This notebook follows changes to a nanobody aimed at a BspA family leucine-rich repeat surface protein from Bacteria.

Target sequence: MKHKPTNVFELKELVRNEKINLGDIDTSNVGSFGLLFQNSTRKDFSGIETWGTSNVTYMVGTFSGAKHFNQDISSWDVSNVFEMSNMFLDADSFNQVVKWLGCS

Starting nanobody, the first parent sequence: QVQLQESGGGLVQAGGSLRLSCTASGRTSSIKVMGWFRQAPGKEREFVATVFWDVGITDYADSVKGRFTISRDNAKNTVYLQMNSLKPEDTAVYYCAALSFDGSDSAELEDYWGQGTQVTVSS

Folding the sequences together gives this model.
């Protein structure tokens, strides 16, 4: 892992840089993904499936408006997430069956 | 389009308490997250705490958990950092930060930073 952010500000800066592969980011110390990819123009989300999410408690709007997002994230541990409304609102390319989405 | 002004820094003895304030002005209705960072001399800026503006969800660095509390007053566009049980290693310039839209709800969030306030904890 090349990057180890500890908060949503640092993580947002990393994911906004499309030259950074998402699989190079160690997210195990980040507690929230709120609005992380909101309206993102990023096209390549490969590696995001490897993110450590067990400490994340909040995912509202994570991919809202992320028009190119269509990565399978069924592997994410969302057991501690208490709010994930609008995660994929206006994510026009999103077409995955995600088993944990029924928990709203 | 968002301006942040910190206040409340100063000199305090170890074991003491201090409360920082940060008031936002400008396009404050677009603020989504506010937080505090700090930078000691010769070190990189480090995360202290964040709060999601609409719902009040907070997050803390491990080094300050149990001693610092972030809170907000949405009506005053102000975020606070209550710092208790202060240690000399908490000495730093403390910066207020915000994630906000820069003009359009269709744009990505941008970060805004205050100018910082000095906190000095003496032994």
């Amino acid at each position: 892992m090349k990057h180890k952010p500890t908060n949503v500000f640092e993580l947002k800066e990393l994911v906004r840089n499309e030259k950074i592969n998402l699989g190079d980011i160690d997210t195990s110390n980040v507690g929230s993904f709120g609005l992380l990819f909101q309206n993102s123009t990023r096209k390549d989300f490969s590696g995001i499936e490897t993110w450590g999410t067990s400490n994340v408690t909040y995912m509202v709007g994570t991919f809202s408006g992320a028009k190119h997002f269509n990565q399978d994230i069924s592997s994410w541990d969302v057991s501690n997430v208490f709010e994930m409304s609008n995660m994929f609102l206006d994510a026009d390319s999103f077409n995955q069956v995600v088993k944990w989405l029924g928990c709203s | 389009q968002v301006q942040l002004q910190e206040s409340g820094g100063g000199l305090v003895q170890a074991g003491g308490s201090l409360r920082l304030s940060c008031t936002a002005s400008g396009r404050t209705s677009s603020i989504k997250v506010m937080g505090w960072f700090r930078q000691a001399p010769g070190k990189e800026r480090e995360f202290v705490a964040t709060v999601f503006w609409d719902v009040g969800i907070t997050d803390y660095a491990d080094s300050v958990k149990g001693r610092f509390t972030i809170s907000r007053d949405n009506a005053k566009n102000t975020v606070y950092l209550q710092m208790n049980s202060l240690k000399p290693e908490d000495t730093a310039v403390y910066y207020c930060a915000a994630l906000s839209f820069d003009g359009s709800d269709s744009a990505e969030l941008e970060d805004y930073w205050g100018q910082g306030t000095q906190v000095t904890v003496s032994s």

Every structure and binding effect below is computed, not measured: plausible, but only a prediction. Residues are numbered sequentially along each chain.

The first mutant carries three changes: G to L at position 35 in the binder's first loop (CDR1), I to Q at position 57 in the second (CDR2), and L to Y at position 99 in the third (CDR3). In the parent sequence G35 only grazes the target's F9, I57 lies against the target's Y58 and F82, and L99 rests on F9. The sequence containing G35L, I57Q and L99Y is predicted to bind the target much more loosely. The model settles on no reliable pose, so no new contacts can be read. Polar Q57 probably suits the aromatic pair less well than I57, but the three effects cannot be separated. The parent sequence stays.

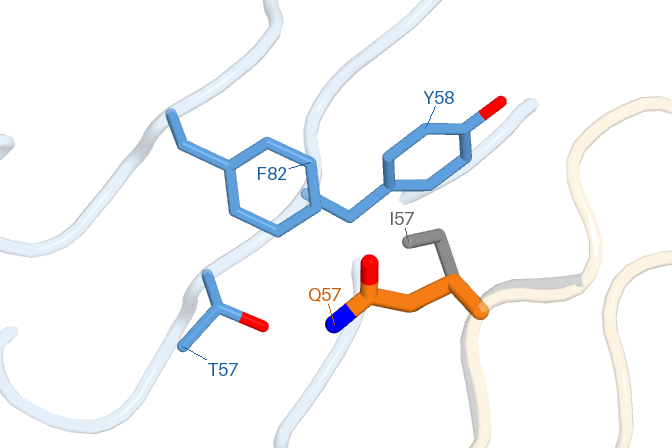
Close-up of I57Q laid onto the parent pose, with the old side chain gray, the new one orange and the target's T57, Y58 and F82 blue. Dashes in these pictures mark polar contacts in a single prediction; the description keeps to bonds found in a majority of the models.

The next mutant changes three CDR3 residues: S to N at position 106, E to G at position 110, and D to E at position 111. S106 sits near the target's N39, E110 forms a salt bridge with the target's R16, and D111 comes close to F9. It is this trio that is being evaluated, and the resulting binder is predicted to be far looser than the parent sequence. The predicted pose is too uncertain to show replacement contacts. G110 has no side chain to pair with R16, which may contribute. The parent sequence is kept.

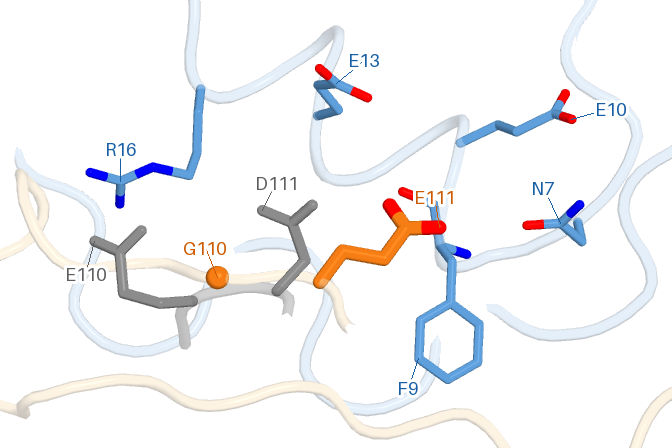
Close-up of D111E and E110G, with the target's N7, F9, E10, E13 and R16.

Now a single CDR3 change, E to Y at position 108. E108 makes a salt bridge with the target's K12, on a helix, and rests against S40, in a loop. For E108Y, predicted binding to the target is lower. Y108 leans on R16 and S40 instead, and the hydrogen bond from the backbone of the binder's D105 to N39 disappears. The likely reason is charge: neutral tyrosine cannot replace glutamate's salt bridge with K12. The parent sequence stands.

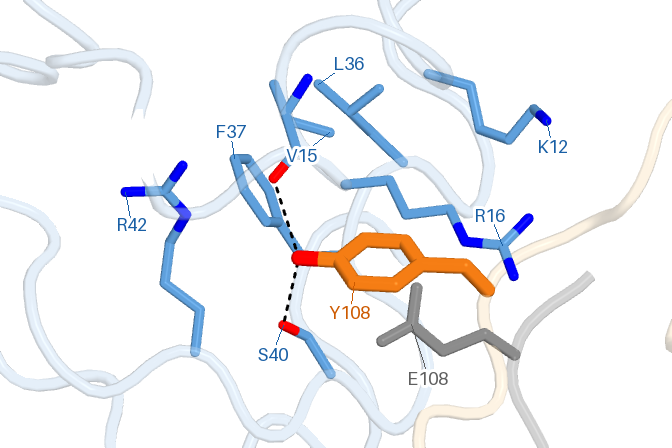
Close-up of E108Y, with the target's K12, V15, R16, L36, F37, S40 and R42.

Two changes come next: V to I at position 33 in CDR1 and L to F at position 109 in CDR3. V33 packs against the target's F9, and L109 against its L35. Against the target, V33I with L109F makes for a much worse binder, by prediction. No trustworthy pose emerges. Both new side chains are larger, so crowding is a possible cause, though the pair does not show which change matters more. The parent sequence remains.

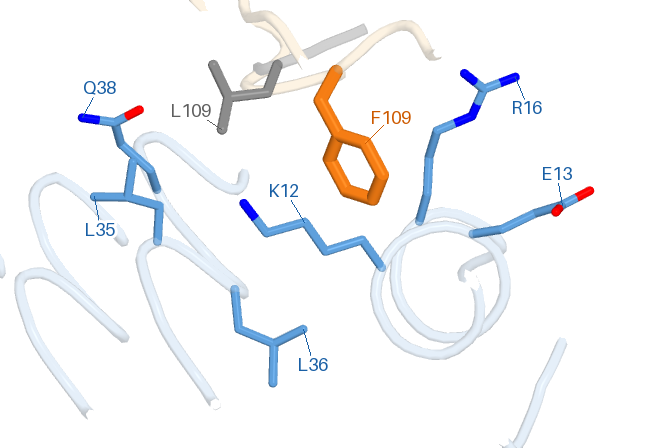
Close-up of L109F, with the target's K12, E13, R16, L35, L36 and Q38.

This mutant lengthens two acidic side chains: D to E at position 54 in CDR2 and D to E at position 111 in CDR3. D54 has no steady contact with the target, while D111 just reaches F9. The sequence containing D54E and D111E is predicted to bind the target with about the same tightness. E54 still finds no partner. E111 now rests on F9 but lies near E13, a like charge, and the binder's F52 loses its contact with V8. The gain on F9 may be offset by these costs. The changes are not carried forward.

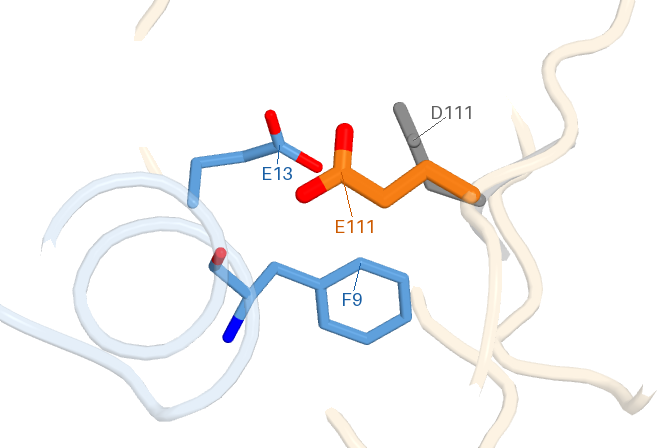
Close-up of D111E, with the target's F9 and E13.

Two CDR3 changes follow: F to L at position 101 and L to I at position 109. F101 lies against the target's Q38, and L109 against L35. It is F101L with L109I that is being evaluated, and the resulting binder is predicted to be looser than the parent sequence. L101 hardly reaches Q38, whereas I109 touches both K12 and L35. L99 also gains K12, but E108 loses its salt bridge there and F52 loses V8. The missing charge pair is a plausible cost, not assignable to either change. The parent sequence stays.

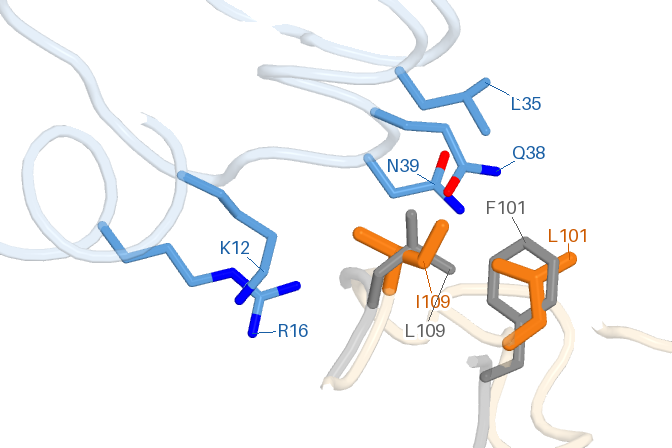
Close-up of L109I and F101L, with the target's K12, R16, L35, Q38 and N39.

Next is F to Y at position 52 in CDR2. F52 packs on V8, S32, G34 and Y58 of the target. For F52Y, predicted binding to the target is higher. Y52 keeps its contacts with S32, G34 and Y58, gives up V8, and adds side-chain hydrogen bonds to S32 and to the backbone of G34. Tyrosine keeps the aromatic ring and adds a hydroxyl, which probably explains the gain. This mutant becomes the parent sequence.

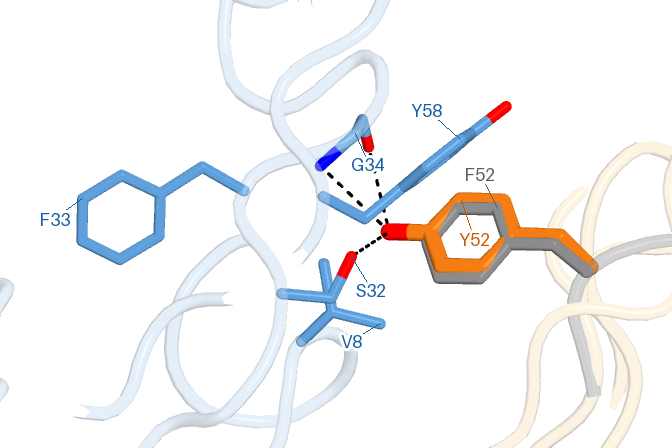
Close-up of F52Y, with the target's V8, S32, F33, G34 and Y58.

In the new parent sequence, L changes to I at position 109 in CDR3. L109 packs on L35, and its backbone hydrogen-bonds to R16. Against the target, L109I makes for a much worse binder, by prediction. I109 only skims K12, R16, L35 and Q38; the backbone bond is gone, and E108 no longer rests on R16. Isoleucine is just as greasy as leucine but branches nearer the backbone, so shape may be what matters. The parent sequence, with Y52, is retained.

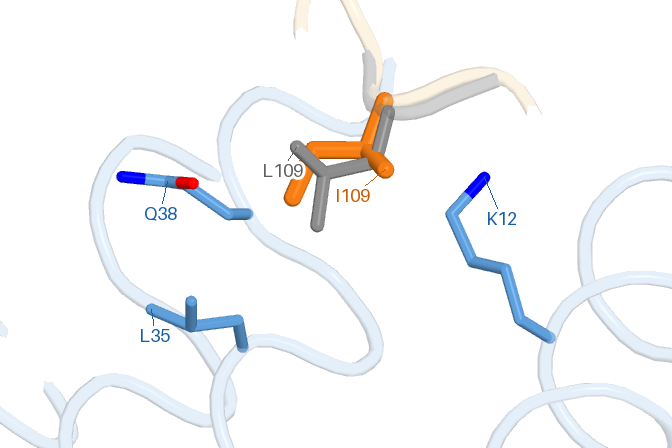
Close-up of L109I, with the target's K12, L35 and Q38.

Three changes arrive together: Y to I at position 52, E to Y at position 108, and L to Q at position 109. Y52 hydrogen-bonds to S32 and the backbone of G34 and packs on Y58; E108 pairs with K12; L109 covers L35. The sequence containing Y52I, E108Y and L109Q is predicted to bind the target more loosely. The binder shifts on the surface. I52 keeps only Y58, Y108 sits loosely near Q38 and N39, and Q109 is just within reach of R16. L99 gains V8, the backbone of S100 bonds to Q38, and F101 trades Q38 for L35, while V55 and I57 leave Y58. Losing the tyrosine's hydrogen bonds and the glutamate's charge probably outweighs the new contacts, but the shares are unknown. The parent sequence holds.

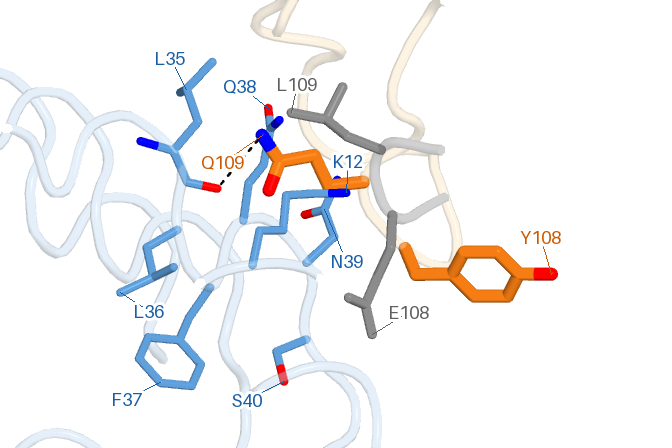
Close-up of E108Y and L109Q, with the target's K12, L35, L36, F37, Q38, N39 and S40.

Two CDR3 leucines change here: L to Y at position 99 and L to I at position 109. L99 packs on F9; L109 packs on L35 and bonds to R16 through its backbone. It is L99Y with L109I that is being evaluated, and the resulting binder is predicted to be far looser than the parent sequence. The model gives no dependable placement for either side chain. Changing the shape of two greasy contacts at once may disrupt the loop's fit. The parent sequence stays.

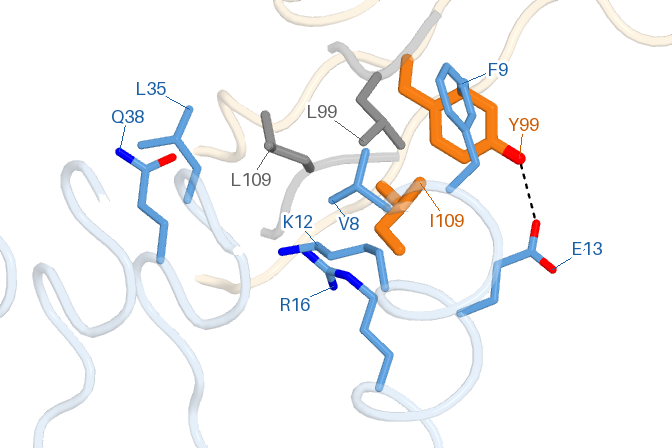
Close-up of L109I and L99Y, with the target's V8, F9, K12, E13, R16, L35 and Q38.

The next mutant pairs V to M at position 55 in CDR2 with A to S at position 107 in CDR3. V55 packs on Y58, and A107 sits near N39. For V55M with A107S, predicted binding to the target is higher. M55 still covers Y58, the backbone of S107 hydrogen-bonds to N39, and E108 gives up its contact with R16. Methionine's longer, flexible side chain may suit the aromatic Y58, but the gain belongs to the pair. Both changes enter the parent sequence.

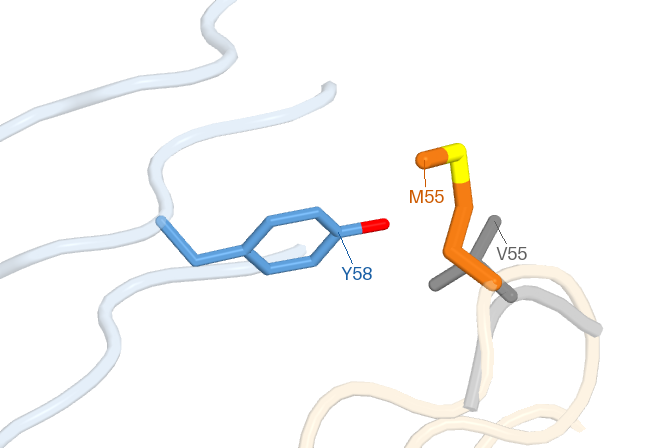
Close-up of V55M, with the target's Y58.

Three more changes are combined: D to M at position 59 in CDR2, and S to N at position 106 and E to K at position 110 in CDR3. D59 brushes T6, G31 and S32; S106 bonds to N39 through its backbone; E110 has a salt bridge with R16. Against the target, D59M, S106N and E110K together make for a better binder, by prediction. M59 packs on G31 and S32, and Y52 gains L35. Yet N106 loses the backbone bond, K110 merely nears R16, D111 lies close to like-charged E13, and E108 gains packing on K12 but loses a bond to the backbone of T41. Greasy contact from M59 may help; the contacts do not explain why losing the E110 salt bridge is tolerated. All three changes are carried forward.

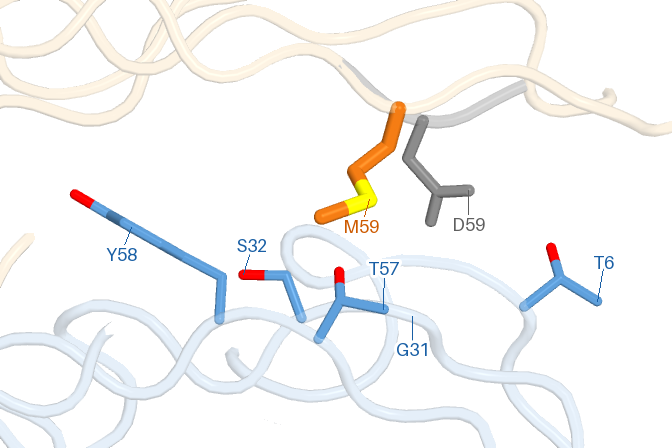
Close-up of D59M, with the target's T6, G31, S32, T57 and Y58.

L to Y at position 99 now appears by itself. L99 packs on F9. The sequence containing L99Y is predicted to bind the target much more loosely. No firm pose remains from which to read Y99's contacts. Tyrosine is bulkier and more polar than leucine, so it may not fit this place beside F9. The parent sequence is unchanged.

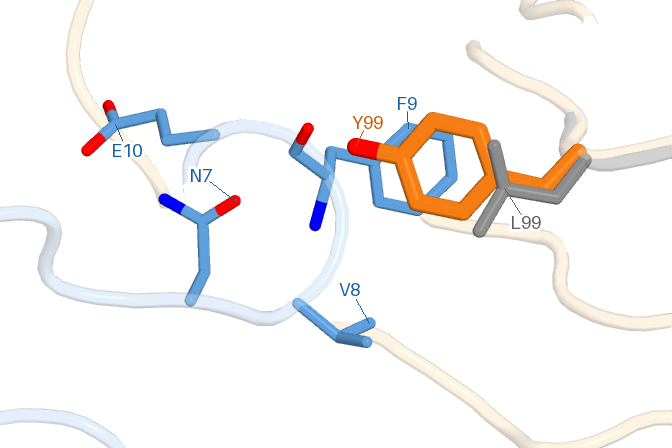
Close-up of L99Y laid onto the parent pose, with the target's N7, V8, F9 and E10.

Here V changes to D at position 33 in CDR1, and I to T at position 57 in CDR2. V33 packs on F9, and I57 on Y58 and F82. It is V33D with I57T that is being evaluated, and the resulting binder is predicted to be far looser than the parent sequence. The pose cannot be trusted. A charged D33 and a smaller, more polar T57 are both likely to be poor partners for aromatic surfaces, though their separate costs are unknown. The parent sequence stays.

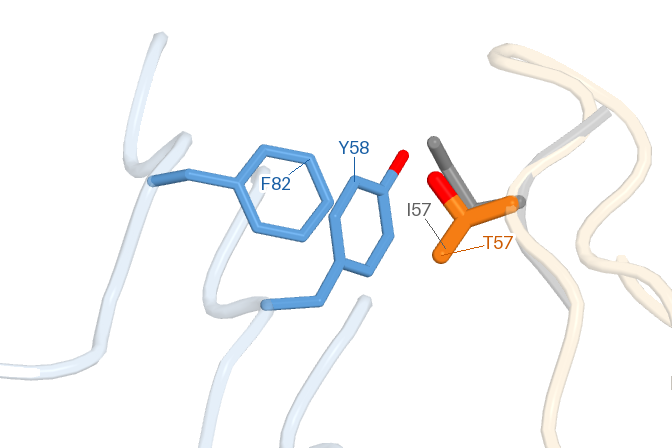
Close-up of I57T laid onto the parent pose, with the target's Y58 and F82.

Position 108 changes again, this time E to L. E108 packs on K12 and S40 and holds its salt bridge with K12. For E108L, predicted binding to the target is much lower. L108 packs on R16, L99 picks up K12, and the backbone bond from D105 to N39 is lost. As a neutral side chain, leucine cannot restore the charge pairing with K12. The parent sequence is kept.

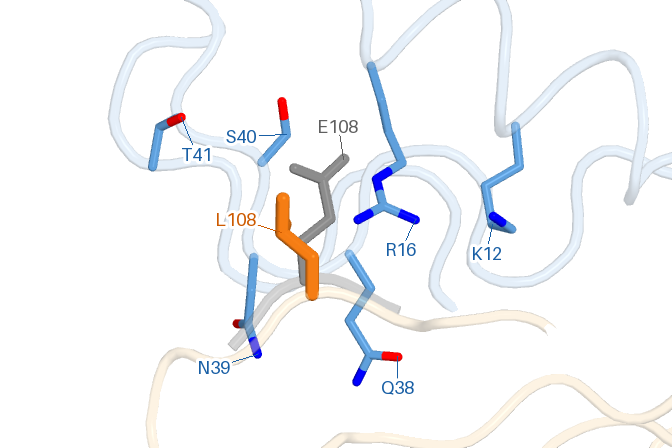
Close-up of E108L, with the target's K12, R16, Q38, N39, S40 and T41.

Two CDR3 changes follow: A to L at position 97 and F to Q at position 101. A97 packs on F9, and F101 on Q38. Against the target, A97L with F101Q makes for a much worse binder, by prediction. L97 still meets F9, but Q101 only grazes Q38 and N39, and E108 loses both its packing and its salt bridge with K12. Loss of that charge pair is a likely contributor, whichever change causes it. The parent sequence remains.

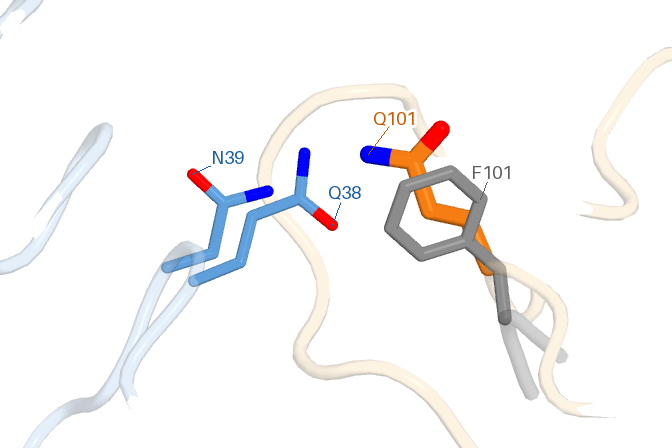
Close-up of F101Q, with the target's Q38 and N39.

Three CDR3 positions change: L to I at 99, K to W at 110, and D to W at 111. L99 packs on F9, K110 is near R16, and D111 pairs with R16 while lying close to E13. The sequence containing L99I, K110W and D111W is predicted to bind the target much more loosely. The model finds no settled arrangement. W111 is large and uncharged, so it cannot keep the salt bridge with R16, but the blame cannot be divided. The parent sequence stays.

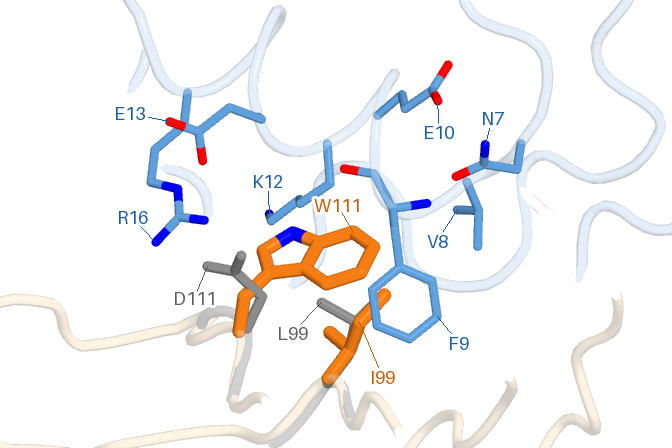
Close-up of D111W and L99I laid onto the parent pose, with the target's N7, V8, F9, E10, K12, E13 and R16.

Neighboring CDR3 residues change next: N to L at position 106 and S to D at position 107. N106 lies near N39, and the backbone of S107 hydrogen-bonds to N39. It is N106L with S107D that is being evaluated, and the resulting binder is predicted to be looser than the parent sequence. L106 remains near N39, and D107 keeps the backbone bond. The contacts therefore do not explain the loss. The parent sequence is retained.

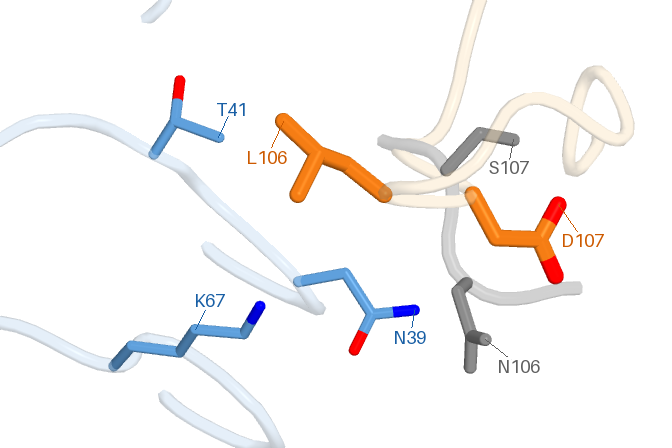
Close-up of S107D and N106L, with the target's N39, T41 and K67.

The last mutant has Y to A at position 52 and M to L at position 55 in CDR2, plus A to G at position 98 in CDR3. Y52 bonds to S32 and the backbone of G34 and packs on S32, G34, L35 and Y58; M55 packs on Y58 and E83; A98 lies near F9. For Y52A, M55L and A98G, predicted binding to the target is much lower. No reliable pose is found. A52 lacks both the ring and the hydroxyl of Y52, a plausible major loss, though the trio does not isolate it. The parent sequence stands.

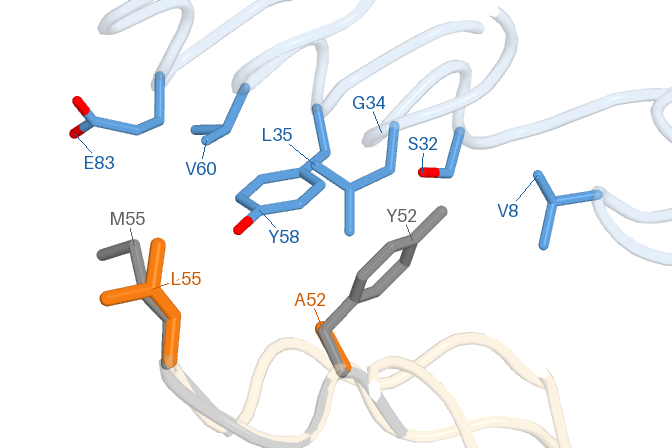
Close-up of Y52A and M55L laid onto the parent pose, with the target's V8, S32, G34, L35, Y58, V60 and E83.

The overall best is thus the parent sequence carrying F52Y, V55M, D59M, S106N, A107S and E110K, predicted to bind far better than the starting nanobody.

Final sequence: QVQLQESGGGLVQAGGSLRLSCTASGRTSSIKVMGWFRQAPGKEREFVATVYWDMGITMYADSVKGRFTISRDNAKNTVYLQMNSLKPEDTAVYYCAALSFDGSDNSELKDYWGQGTQVTVSS

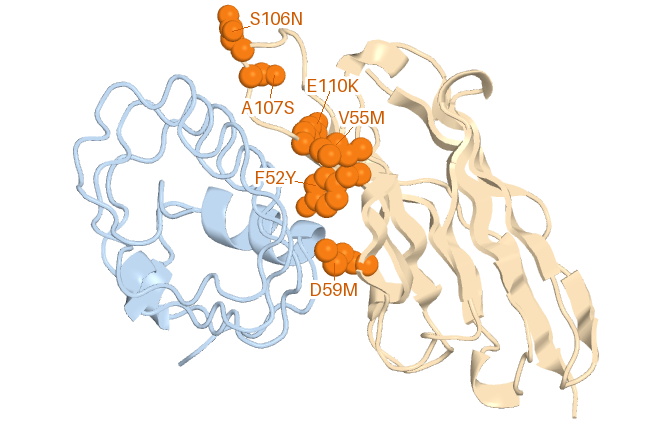
The whole final complex, with the target pale blue, the binder pale orange, and the side chains that differ from the start shown as orange spheres.

For this target, the predictions favor a greasy CDR3 core joined to a few well-placed polar contacts. Keep leucine at 99 against F9: tyrosine fails there by itself. Keep leucine at 109 against L35: even isoleucine costs much. Glutamate belongs at 108 to pair with K12, since neutral tyrosine and leucine each weaken predicted binding. Tyrosine is favored at 52, where an aromatic ring meets Y58 and a hydroxyl reaches S32 and G34.

Other lessons are less certain because changes came together. V33 and I57 are best left greasy and close to their present size beside F9, Y58 and F82. Methionine at 55 and 59 and serine at 107 belong to improved combinations, but none is proven alone. F101 is best kept over Q38. At 110, lysine is accepted in one favorable combination despite the lost salt bridge, for reasons the contacts leave open. At 111, glutamate is roughly neutral alongside D54E, while tryptophan appears only in a much weaker trio. Above all, avoid giving up the charge at 108 or reshaping the leucines at 99 and 109.